Interviewer: The starting design is a nanobody against a NodB homology domain-containing protein from an unclassified Candidatus Omnitrophota bacterium.

The target sequence: MLLKKILQFCLGNRLIYRMNCNEKVVALTFDDGPNAQYTEKILDVLNVNEVKATFFLVGDQVEKNKVIAQRIVGQGHCIGSHTVDHRGFGLLSLSEKQIQIEKGIKVLKDSLGVSTRLFRPPQGCLSIGHILYCLKKGITTAMWSLDSMDYKLKDSNWIISRIKDQTIKNGDIILFHDDNKATLDALAVIIPYLQDKGFGFRTIEEMM

The nanobody sequence: EVQLVESGGGLVQAGGSLRLSCVASGIISRNNIMAWYRQPPGNERDWVATIGRRGAQYADSVKGRFTVSRDNAKNTLYLQMNSLEPEDTATYYCWDVDRDIWGQGTLVTVSS

Here is the predicted structure of the unmutated complex.
């Protein structure tokens, strides 16, 4: 859409859907974690394939799963905030949105020692108000260019097929969630598949 | 046209072993990403193992018991299944991920 492209041009690296990159690399990103059942297993798959990724963490989940969140950071993955409680972001007032952004970032700093500048809104819900607030605070809103649809697809082979059916471009940011078995199983196929096609993997911070 | 044909399935007692084969009938790239999936009776397909140029990966439920390998000269993918359990009962499929080609499956039944 032309309006989306104008916003991206005007905001530069403060609203990102895809990294502007000529290298054959992608960013794997995971929303809604840490998850007690699946996040560590996903970390094992990433480690076996020698891949770094980006996790957009929910503050309440970090507090519940602090050891898992510390492992994400300790293994060298990038983290961003996915609010404090993952409430329906579009239904929040501007002041409530600002509180969710600030508290989410504060939880990551207090619990993990990481001062992230990355934010991803729940359900991809953008508003002019939160974007201007993030711009003022030096916070980058990180969206995605490829949606795996893992939250909807029950079988890992359907998630894999979805990724294969979309033309992968340099700098693509791929949306996953680290809260389900289908995503876990799909990654064990998707990562080797993309490596065989010549793609490297970078965190969002590495591609900025 | 490439076709994949699995064989080696059958009835085995718990604790036993089987080796499944997946033979390609046409010319395949030597480094295709290949996978084994299984479908237990009345359930959805589950990932079992992947093999590619960088090595193999396994589902937690089969690590240490199953080994995937391939013989590029014979265009054949293998799944060695040891210490079989009744929960391993399923139809096993091989998948050429690059070409999106599935075999027709081979049934493995593990009885106690």
């Amino acid at each position: 859409m032309l309006l989306k492209k104008i916003l991206q041009f005007c905001l530069g690296n403060r609203l990102i859907y895809r990294m502007n990159c000529n290298e054959k690399v992608v960013a794997l990103t995971f929303d809604d974690g840490p998850n007690a059942q699946y996040t560590e297993k996903i970390l094992d798959v990433l480690n076996v394939n020698e891949v770094k990724a980006t996790f957009f963490l929910v503050g309440d989940q970090v507090e519940k799963n602090k050891v898992i969140a510390q492992r994400i950071v300790g293994q060298g993955h990038c983290i961003g905030s996915h609010t404090v409680d993952h409430r329906g972001f579009g239904l929040l007032s501007l002041s409530e949105k600002q509180i969710q952004i600030e508290k989410g970032i504060k939880v990551l700093k207090d619990s993990l020692g990481v001062s992230t500048r990355l934010f991803r809104p729940p359900q991809g819900c953008l508003s002019i108000g939160h974007i201007l607030y993030c711009l003022k605070k030096g916070i980058t809103t990180a969206m995605w260019s490829l949606d795996s649809m893992d939250y909807k697809l029950k079988d890992s082979n359907w998630i894999i097929s979805r990724i294969k059916d979309q033309t992968i471009k340099n700098g693509d940011i791929i949306l996953f969630h680290d809260d389900n078995k289908a995503t876990l199983d799909a990654l064990a196929v998707i990562i080797p598949y993309l490596q065989d096609k010549g793609f490297g993997f970078r965190t969002i911070e590495e591609m900025m | 046209e490439v076709q994949l044909v699995e064989s080696g399935g059958g009835l085995v007692q718990a604790g036993g072993s089987l080796r499944l084969s997946c033979v390609a009938s046409g010319i395949i790239s030597r480094n295709n990403i290949m996978a084994w999936y299984r479908q237990p009776p009345g359930n959805e397909r589950d990932w079992v193992a992947t093999i590619g140029r960088r090595g193999a990966q396994y589902a937690d439920s089969v690590k240490g018991r199953f080994t995937v390998s391939r013989d590029n000269a014979k265009n054949t993918l293998y799944l060695q299944m040891n210490s079989l359990e009744p929960e391993d009962t399923a139809t096993y499929y091989c998948w050429d991920v690059d070409r999106d080609i599935w075999g027709q499956g081979t049934l493995v039944t593990v009885s106690s």

How does it sit?

Designer: Against a mostly helical surface, using framework as well as CDR loops. Binder Trp47, Trp95 and Val97 lie against target Ala188, Ile160 and Val189 respectively, while binder Arg53, Arg54 and Asp60 form salt bridges with target Asp196, Glu50 and Lys41. Numbering is sequential along each chain, not by an antibody scheme. All structures and binding changes here are computed, not measured.

Interviewer: What does the first step, T50S+R53G+W95Y, do?

Designer: In the binder, Thr50 grazes target Ala188 and Val189, Arg53 pairs with target Asp196, and Trp95 covers target Asn157 and Ile160. Predicted affinity is far lower, with no reliable placement. Shrinking three interface side chains probably removes too much support.

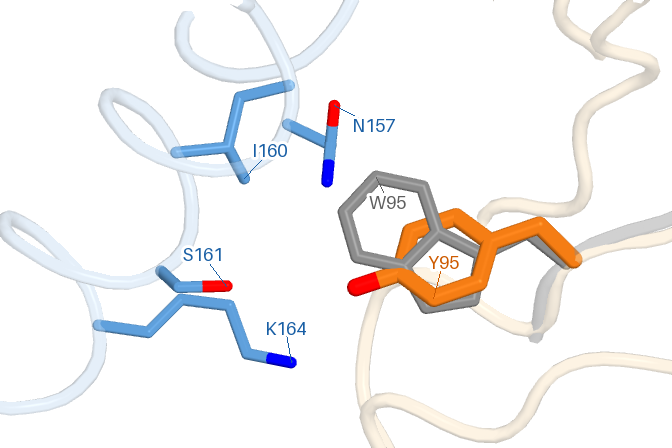
W95Y overlaid on the earlier pose near target Asn157 and Ile160, with the old side chain gray, the new one orange and target residues blue. Here and below, any dashes link polar atoms that lie close in one sampled model; only those that persist from model to model count as bonds in the text.

Interviewer: And R54E+W95I+D98P?

Designer: Besides binder Trp95, this changes Arg54, paired with target Glu50, and CDR3's Asp98, near target Asp196. Computed binding goes down sharply, and the pose is uncertain. Glutamate could repel target Glu50, though losing the large ring or stiffening the loop may matter too.

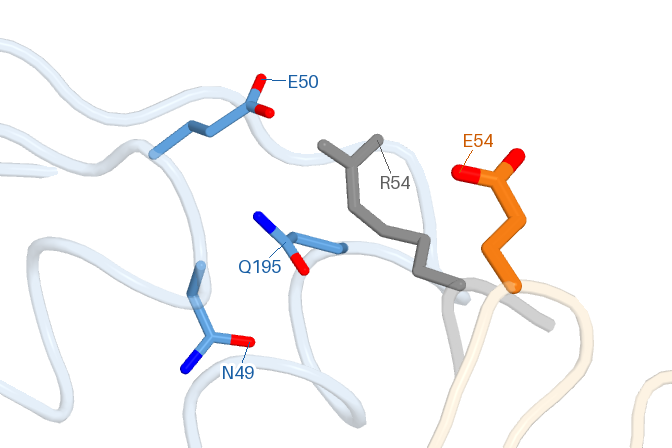
R54E overlaid on the earlier pose near target Asn49, Glu50 and Gln195.

Interviewer: What about R53F+D98N?

Designer: Both binder residues face target Asp196, one attracted and one repelled. The pair is predicted to be very harmful, leaving no dependable structure. Removing the repulsion apparently cannot offset an oily ring beside an acid.

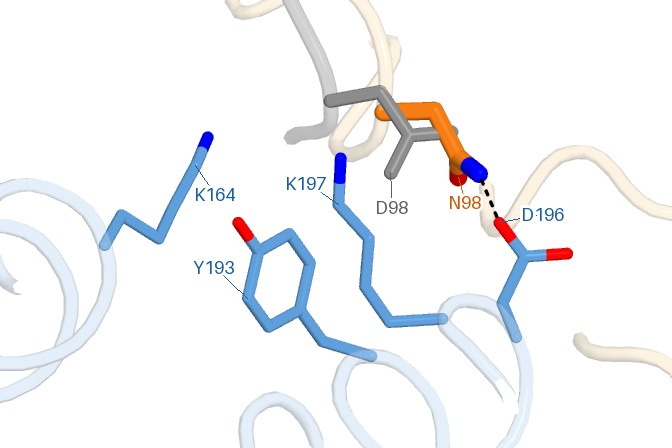
D98N near target Lys164, Tyr193 and Asp196.

Interviewer: Next is T50I+Q57R+D100L.

Designer: Binder Gln57 in CDR2 rests against target Val48 and hydrogen-bonds to target Asn49 and the Ala188 backbone. Thr50 sits nearby, and Asp100 brushes target Ser161 and Lys164. Predicted affinity is much lower. The placement is unclear, but crowding around target Ala188 is plausible.

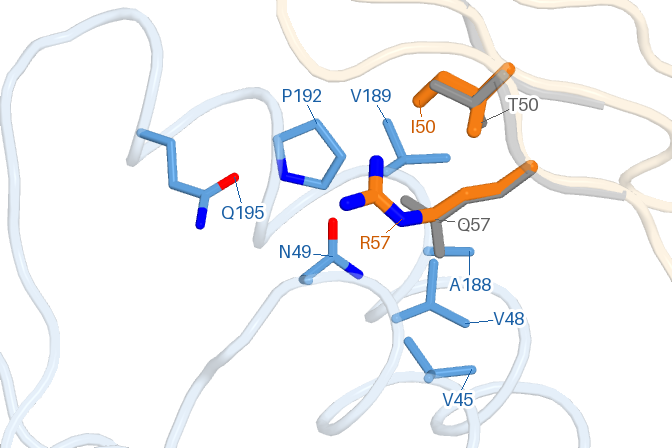
Q57R and T50I overlaid on the earlier pose near target Val48, Asn49 and Ala188.

Interviewer: How does I33L+R53Y+R54H fare?

Designer: Binder Ile33 in CDR1 leans on target Pro192 and Asp196, and both arginines make salt bridges. Computed binding goes down, without a trustworthy pose. Losing positive charge beside two target acids may be responsible.

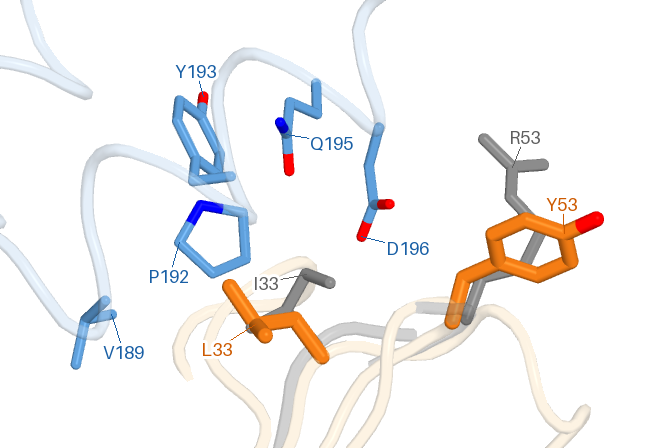
I33L and R53Y near target Pro192, Tyr193 and Asp196.

Interviewer: And R53K+D98S?

Designer: These are again the binder residues facing target Asp196. The combination is predicted to be harmless, but no improvement, so the starting design stays. Lys53 finds no lasting partner, Ser98 just reaches target Asp196, and binder Asp46 loses its salt bridge to target Lys181. Relieved repulsion may balance the lost attractions.

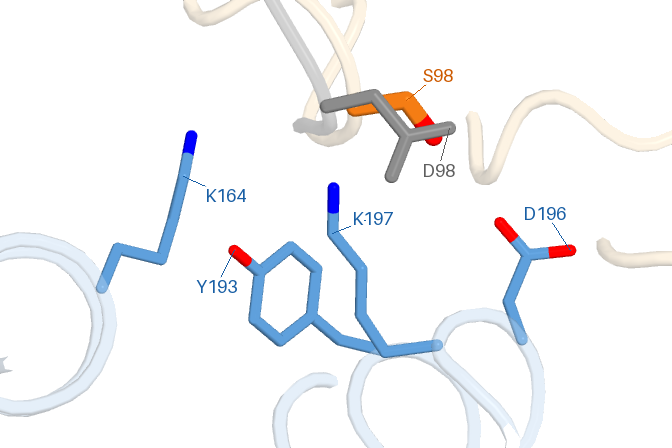
D98S near target Lys164, Tyr193 and Asp196.

Interviewer: What happens with R30A+G55K+D100N?

Designer: Binder Arg30 and Gly55 have no regular contacts, and Asp100 skims target Ser161 and Lys164. Predicted affinity is higher, making this the working design. The changed residues touch little, but binder Ile33 and Asp98 now meet target Tyr193, and Trp47 reaches target Val189. Binder Thr50 takes over Gln57's hydrogen bond to the target Ala188 backbone. The gain may come from a subtle reseating that no single change can be credited with.

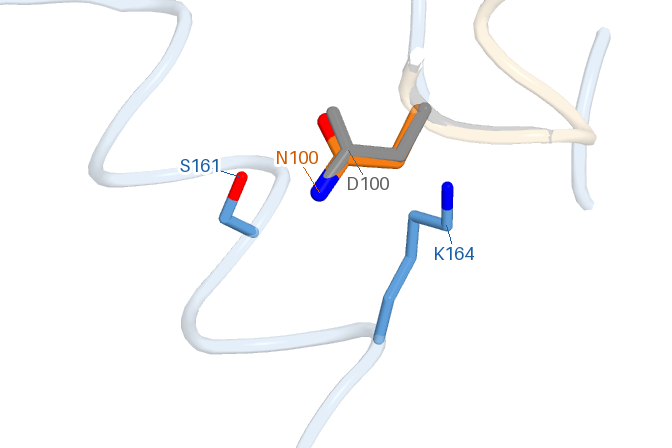
D100N near target Ser161 and Lys164.

Interviewer: From there, I33V+K55T+R99N?

Designer: Binder Ile33 spans target Pro192, Tyr193 and Asp196, while Lys55 and Arg99 lack consistent partners. Computed binding goes down. Val33 keeps only target Pro192, Thr55 grazes target Asn49, Asn99 stays free, and the backbone hydrogen bond passes from binder Thr50 back to Gln57. That shift or the lost positive charges could contribute.

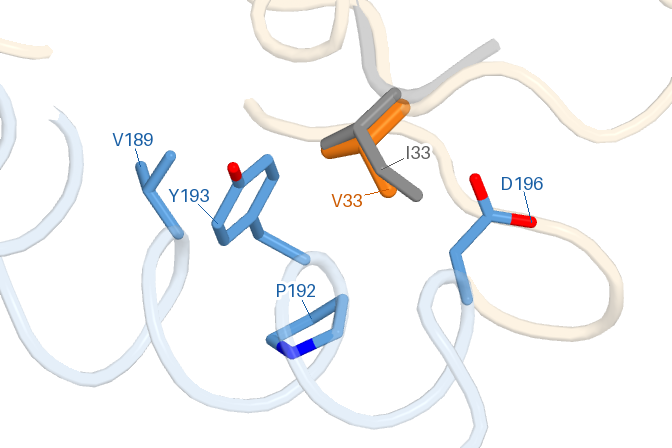
I33V near target Pro192, Tyr193 and Asp196.

Interviewer: What about I33V+T50N+Q57D?

Designer: Alongside binder Ile33, this alters Thr50, bonded to the target Ala188 backbone, and Gln57, bonded to target Asn49. It is predicted to be strongly harmful, and no convincing pose emerges. A charge against nonpolar target Val48 and Ala188 could be costly.

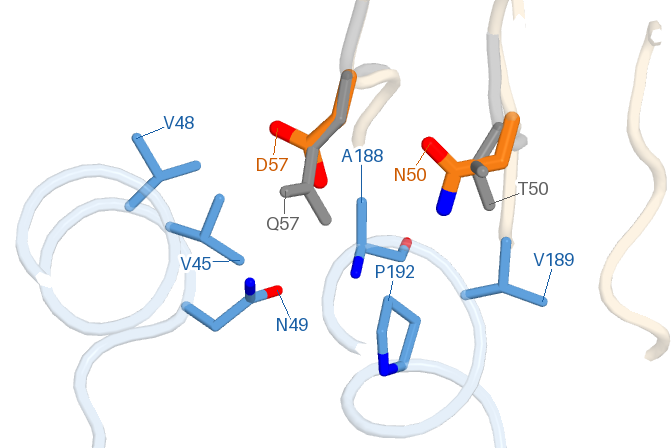
Q57D and T50N overlaid on the earlier pose near target Val48, Asn49 and Ala188.

Interviewer: And N31F+R53P?

Designer: In this working design, binder Asn31 and Arg53 only brush target Asp196. Predicted affinity is far lower. Their replacements brush it too, but binder Thr50 cedes its hydrogen bond to Gln57, and Asp98 leaves target Tyr193. Proline may distort CDR2, and neither newcomer complements an acid.

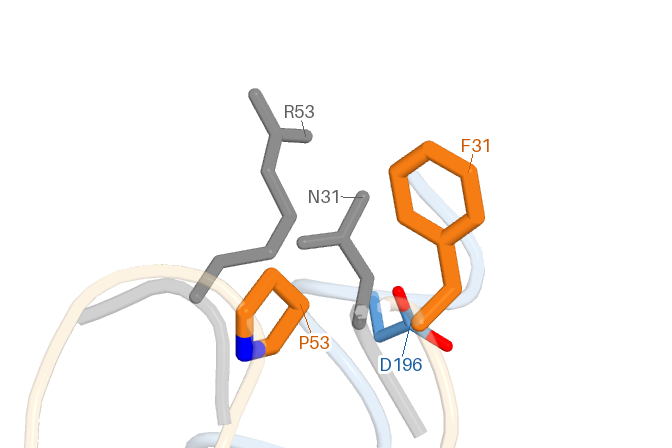
N31F and R53P near target Asp196.

Interviewer: Then N31H+I33Y+T50W?

Designer: Binder Asn31, Ile33 and Thr50 line the target helix from Ala188 to Asp196. Computed binding goes down steeply, with the placement unresolved. Three rings probably need more room than this surface offers.

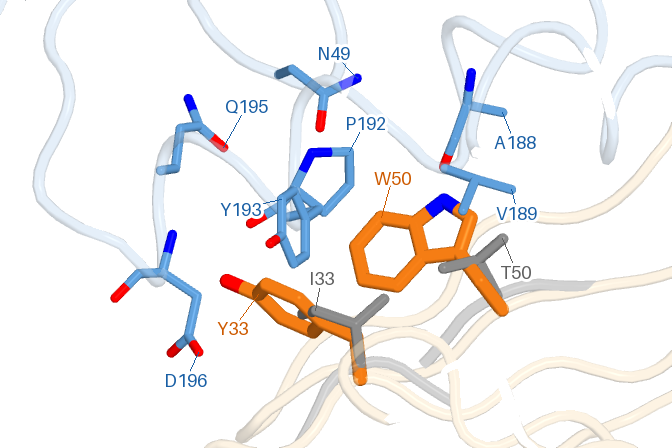
I33Y and T50W overlaid on the earlier pose near target Ala188, Pro192 and Tyr193.

Interviewer: How about N31D+R54T+N100D?

Designer: These binder residues currently make glancing contacts, with target Asp196, Glu50, and Ser161 and Lys164 respectively. Predicted affinity is much lower, and the pose is unreliable. All three make the binder more negative, which probably suits the target's acids poorly.

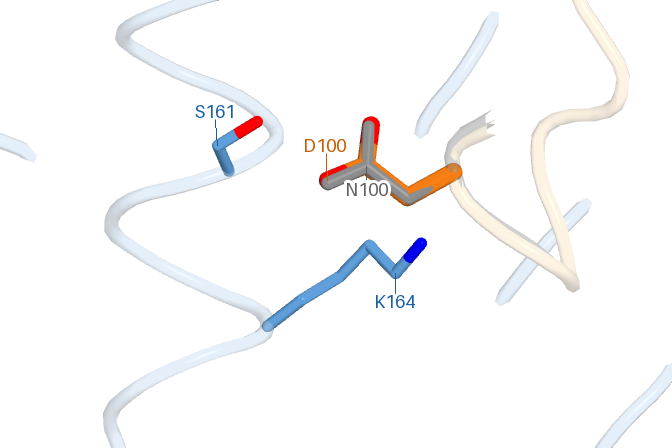
N100D overlaid on the earlier pose near target Ser161 and Lys164.

Interviewer: What does D98L+N100S do?

Designer: Binder Asp98 lies against target Tyr193, close to Asp196, and Asn100 is peripheral. The pair is predicted to be very harmful. There is no credible structure to explain it, but removing a like-charge pairing is evidently no guarantee of a gain.

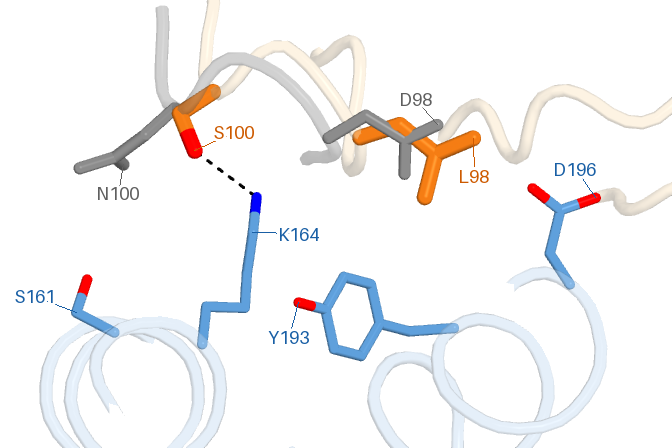
D98L and N100S near target Ser161, Lys164, Tyr193 and Asp196.

Interviewer: And N31A+T50I+R54N?

Designer: Binder Asn31 and Arg54 skirt the target's acids, while Thr50 bonds to the target Ala188 backbone. Computed binding goes a long way down, leaving the pose in doubt. Isoleucine has no hydroxyl to make that bond, which is one possible cause.

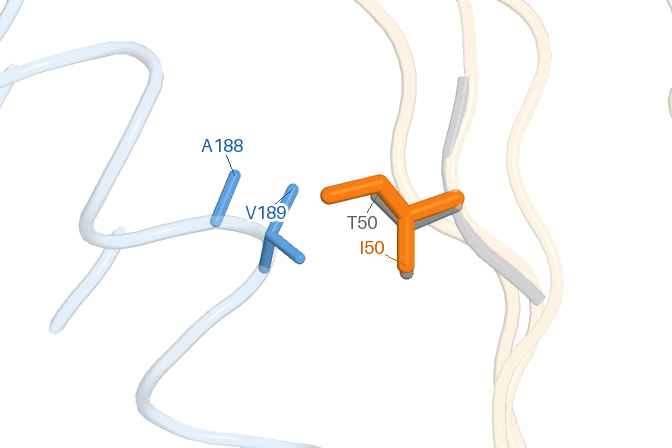
T50I overlaid on the earlier pose near target Ala188 and Val189.

Interviewer: What about R53L+D98T?

Designer: Binder Arg53 grazes target Asp196, and Asp98 rests on target Tyr193. Predicted affinity is far lower. Leu53 finds no partner, and Thr98 only skims target Lys164 and Asp196. Binder Ile33 and Trp47 also lose target Tyr193 and Val189, suggesting a looser fit overall.

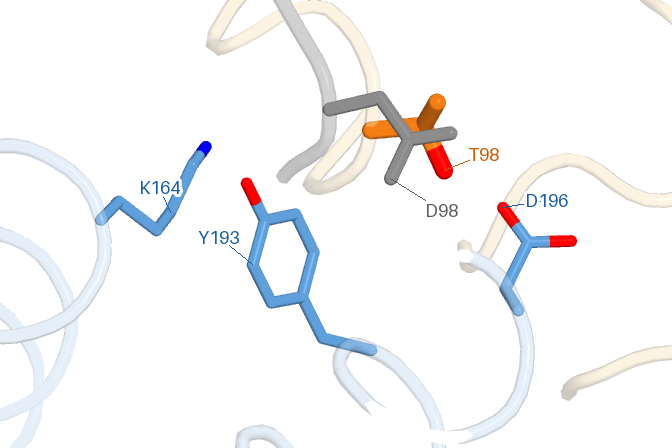
D98T near target Lys164, Tyr193 and Asp196.

Interviewer: Next comes N31K+I33V+Q57L.

Designer: Binder Asn31 is near target Asp196, Ile33 covers target Pro192, Tyr193 and Asp196, and Gln57 bonds to target Asn49. Computed binding goes up, and this becomes the working design. Leu57 trades that bond for nonpolar contact with target Pro192, keeping Val48 and Ala188, while Val33 lets go of target Tyr193. Lys31 touches target Asp196 only lightly, though its charge may help.

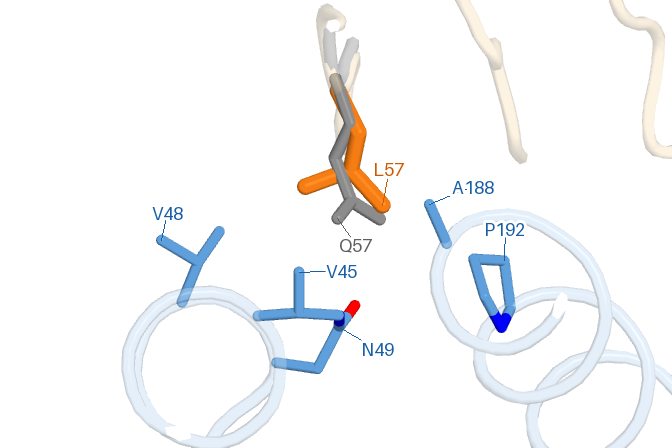
Q57L near target Val48, Asn49, Ala188 and Pro192.

Interviewer: And L57Q+R99N?

Designer: Binder Leu57 sits on that nonpolar patch, and Arg99 has no stable contact. The pair is predicted to be helpful and joins the working design. Gln57 regains its bond to target Asn49 and Asn99 remains free, while binder Asp46 and Lys55 lose links to target Lys181 and the Val48 backbone. The contacts don't clearly explain the gain. With Val33 and Asn99 both accepted now, K55T looks suspect in their earlier joint setback, though it is never tested alone.

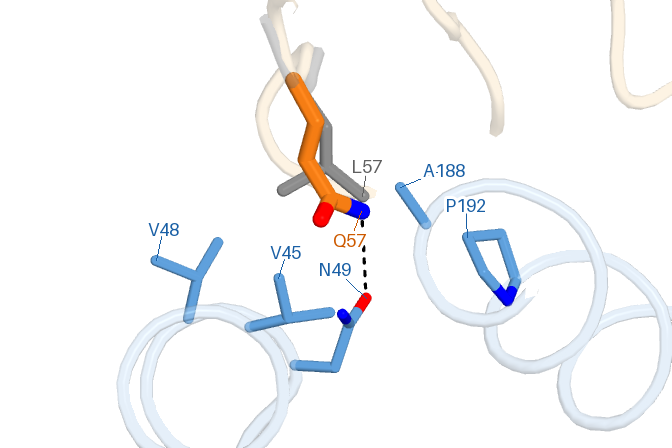
L57Q near target Val48, Asn49, Ala188 and Pro192.

Interviewer: What happens with T50L+R53N+W95V?

Designer: Binder Thr50 bonds to the target Ala188 backbone, Arg53 again pairs with target Asp196, and Trp95 covers target Asn157 and Ile160. Predicted affinity is much lower, with no dependable pose, probably because three supports go at once.

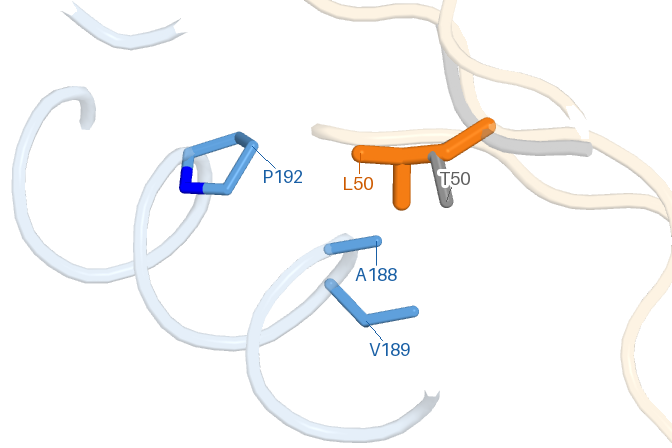
T50L overlaid on the earlier pose near target Ala188, Val189 and Pro192.

Interviewer: Which design comes out best?

Designer: The one carrying R30A+N31K+I33V+G55K+R99N+D100N, with Gln57 restored. Its predicted affinity is far higher than at the start, and its interface is confidently modelled.

Its sequence: EVQLVESGGGLVQAGGSLRLSCVASGIISAKNVMAWYRQPPGNERDWVATIGRRKAQYADSVKGRFTVSRDNAKNTLYLQMNSLEPEDTATYYCWDVDNNIWGQGTLVTVSS

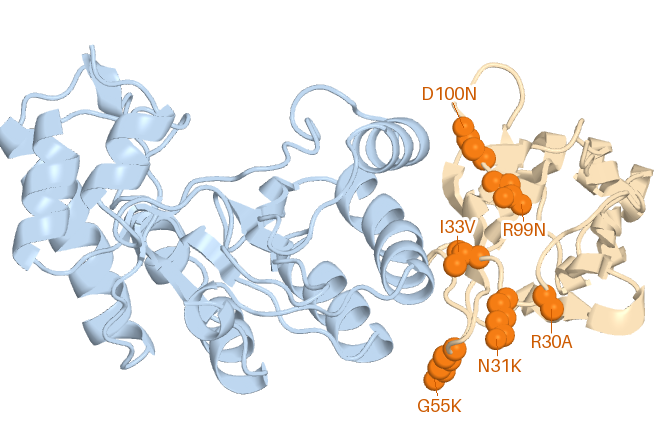
The final complex, with the target pale blue, the binder pale orange and side chains that differ from the start as orange spheres.

Interviewer: So what does this target want from a binder?

Designer: The predictions favor keeping the core and adjusting its edges. That means large aromatics at binder 47, against target Asp185, Ala188 and Val189, and at 95, against target Asn157 and Ile160. Binder Tyr37 and Val97 add hydrogen bonds to target Ser156 and Lys164. Position 33 suits valine or isoleucine over target Pro192, and 50 suits threonine, compact and able to bond to the target's backbone. At 57, glutamine or leucine fits against target Val48 and Ala188.

They also favor positive side chains at binder 53 and 54, facing target Asp196 and Glu50, and Asp60 opposite target Lys41. Binder Asp98 is worth keeping despite the nearby acid, since only serine, together with Lys53, is tolerated there.

Avoid replacing binder Thr50 or Trp95, stripping the charge from 53 or 54, or putting rings or acids beside target Asp196. Because every step combines changes, these are patterns across the predictions, not proven effects of single residues.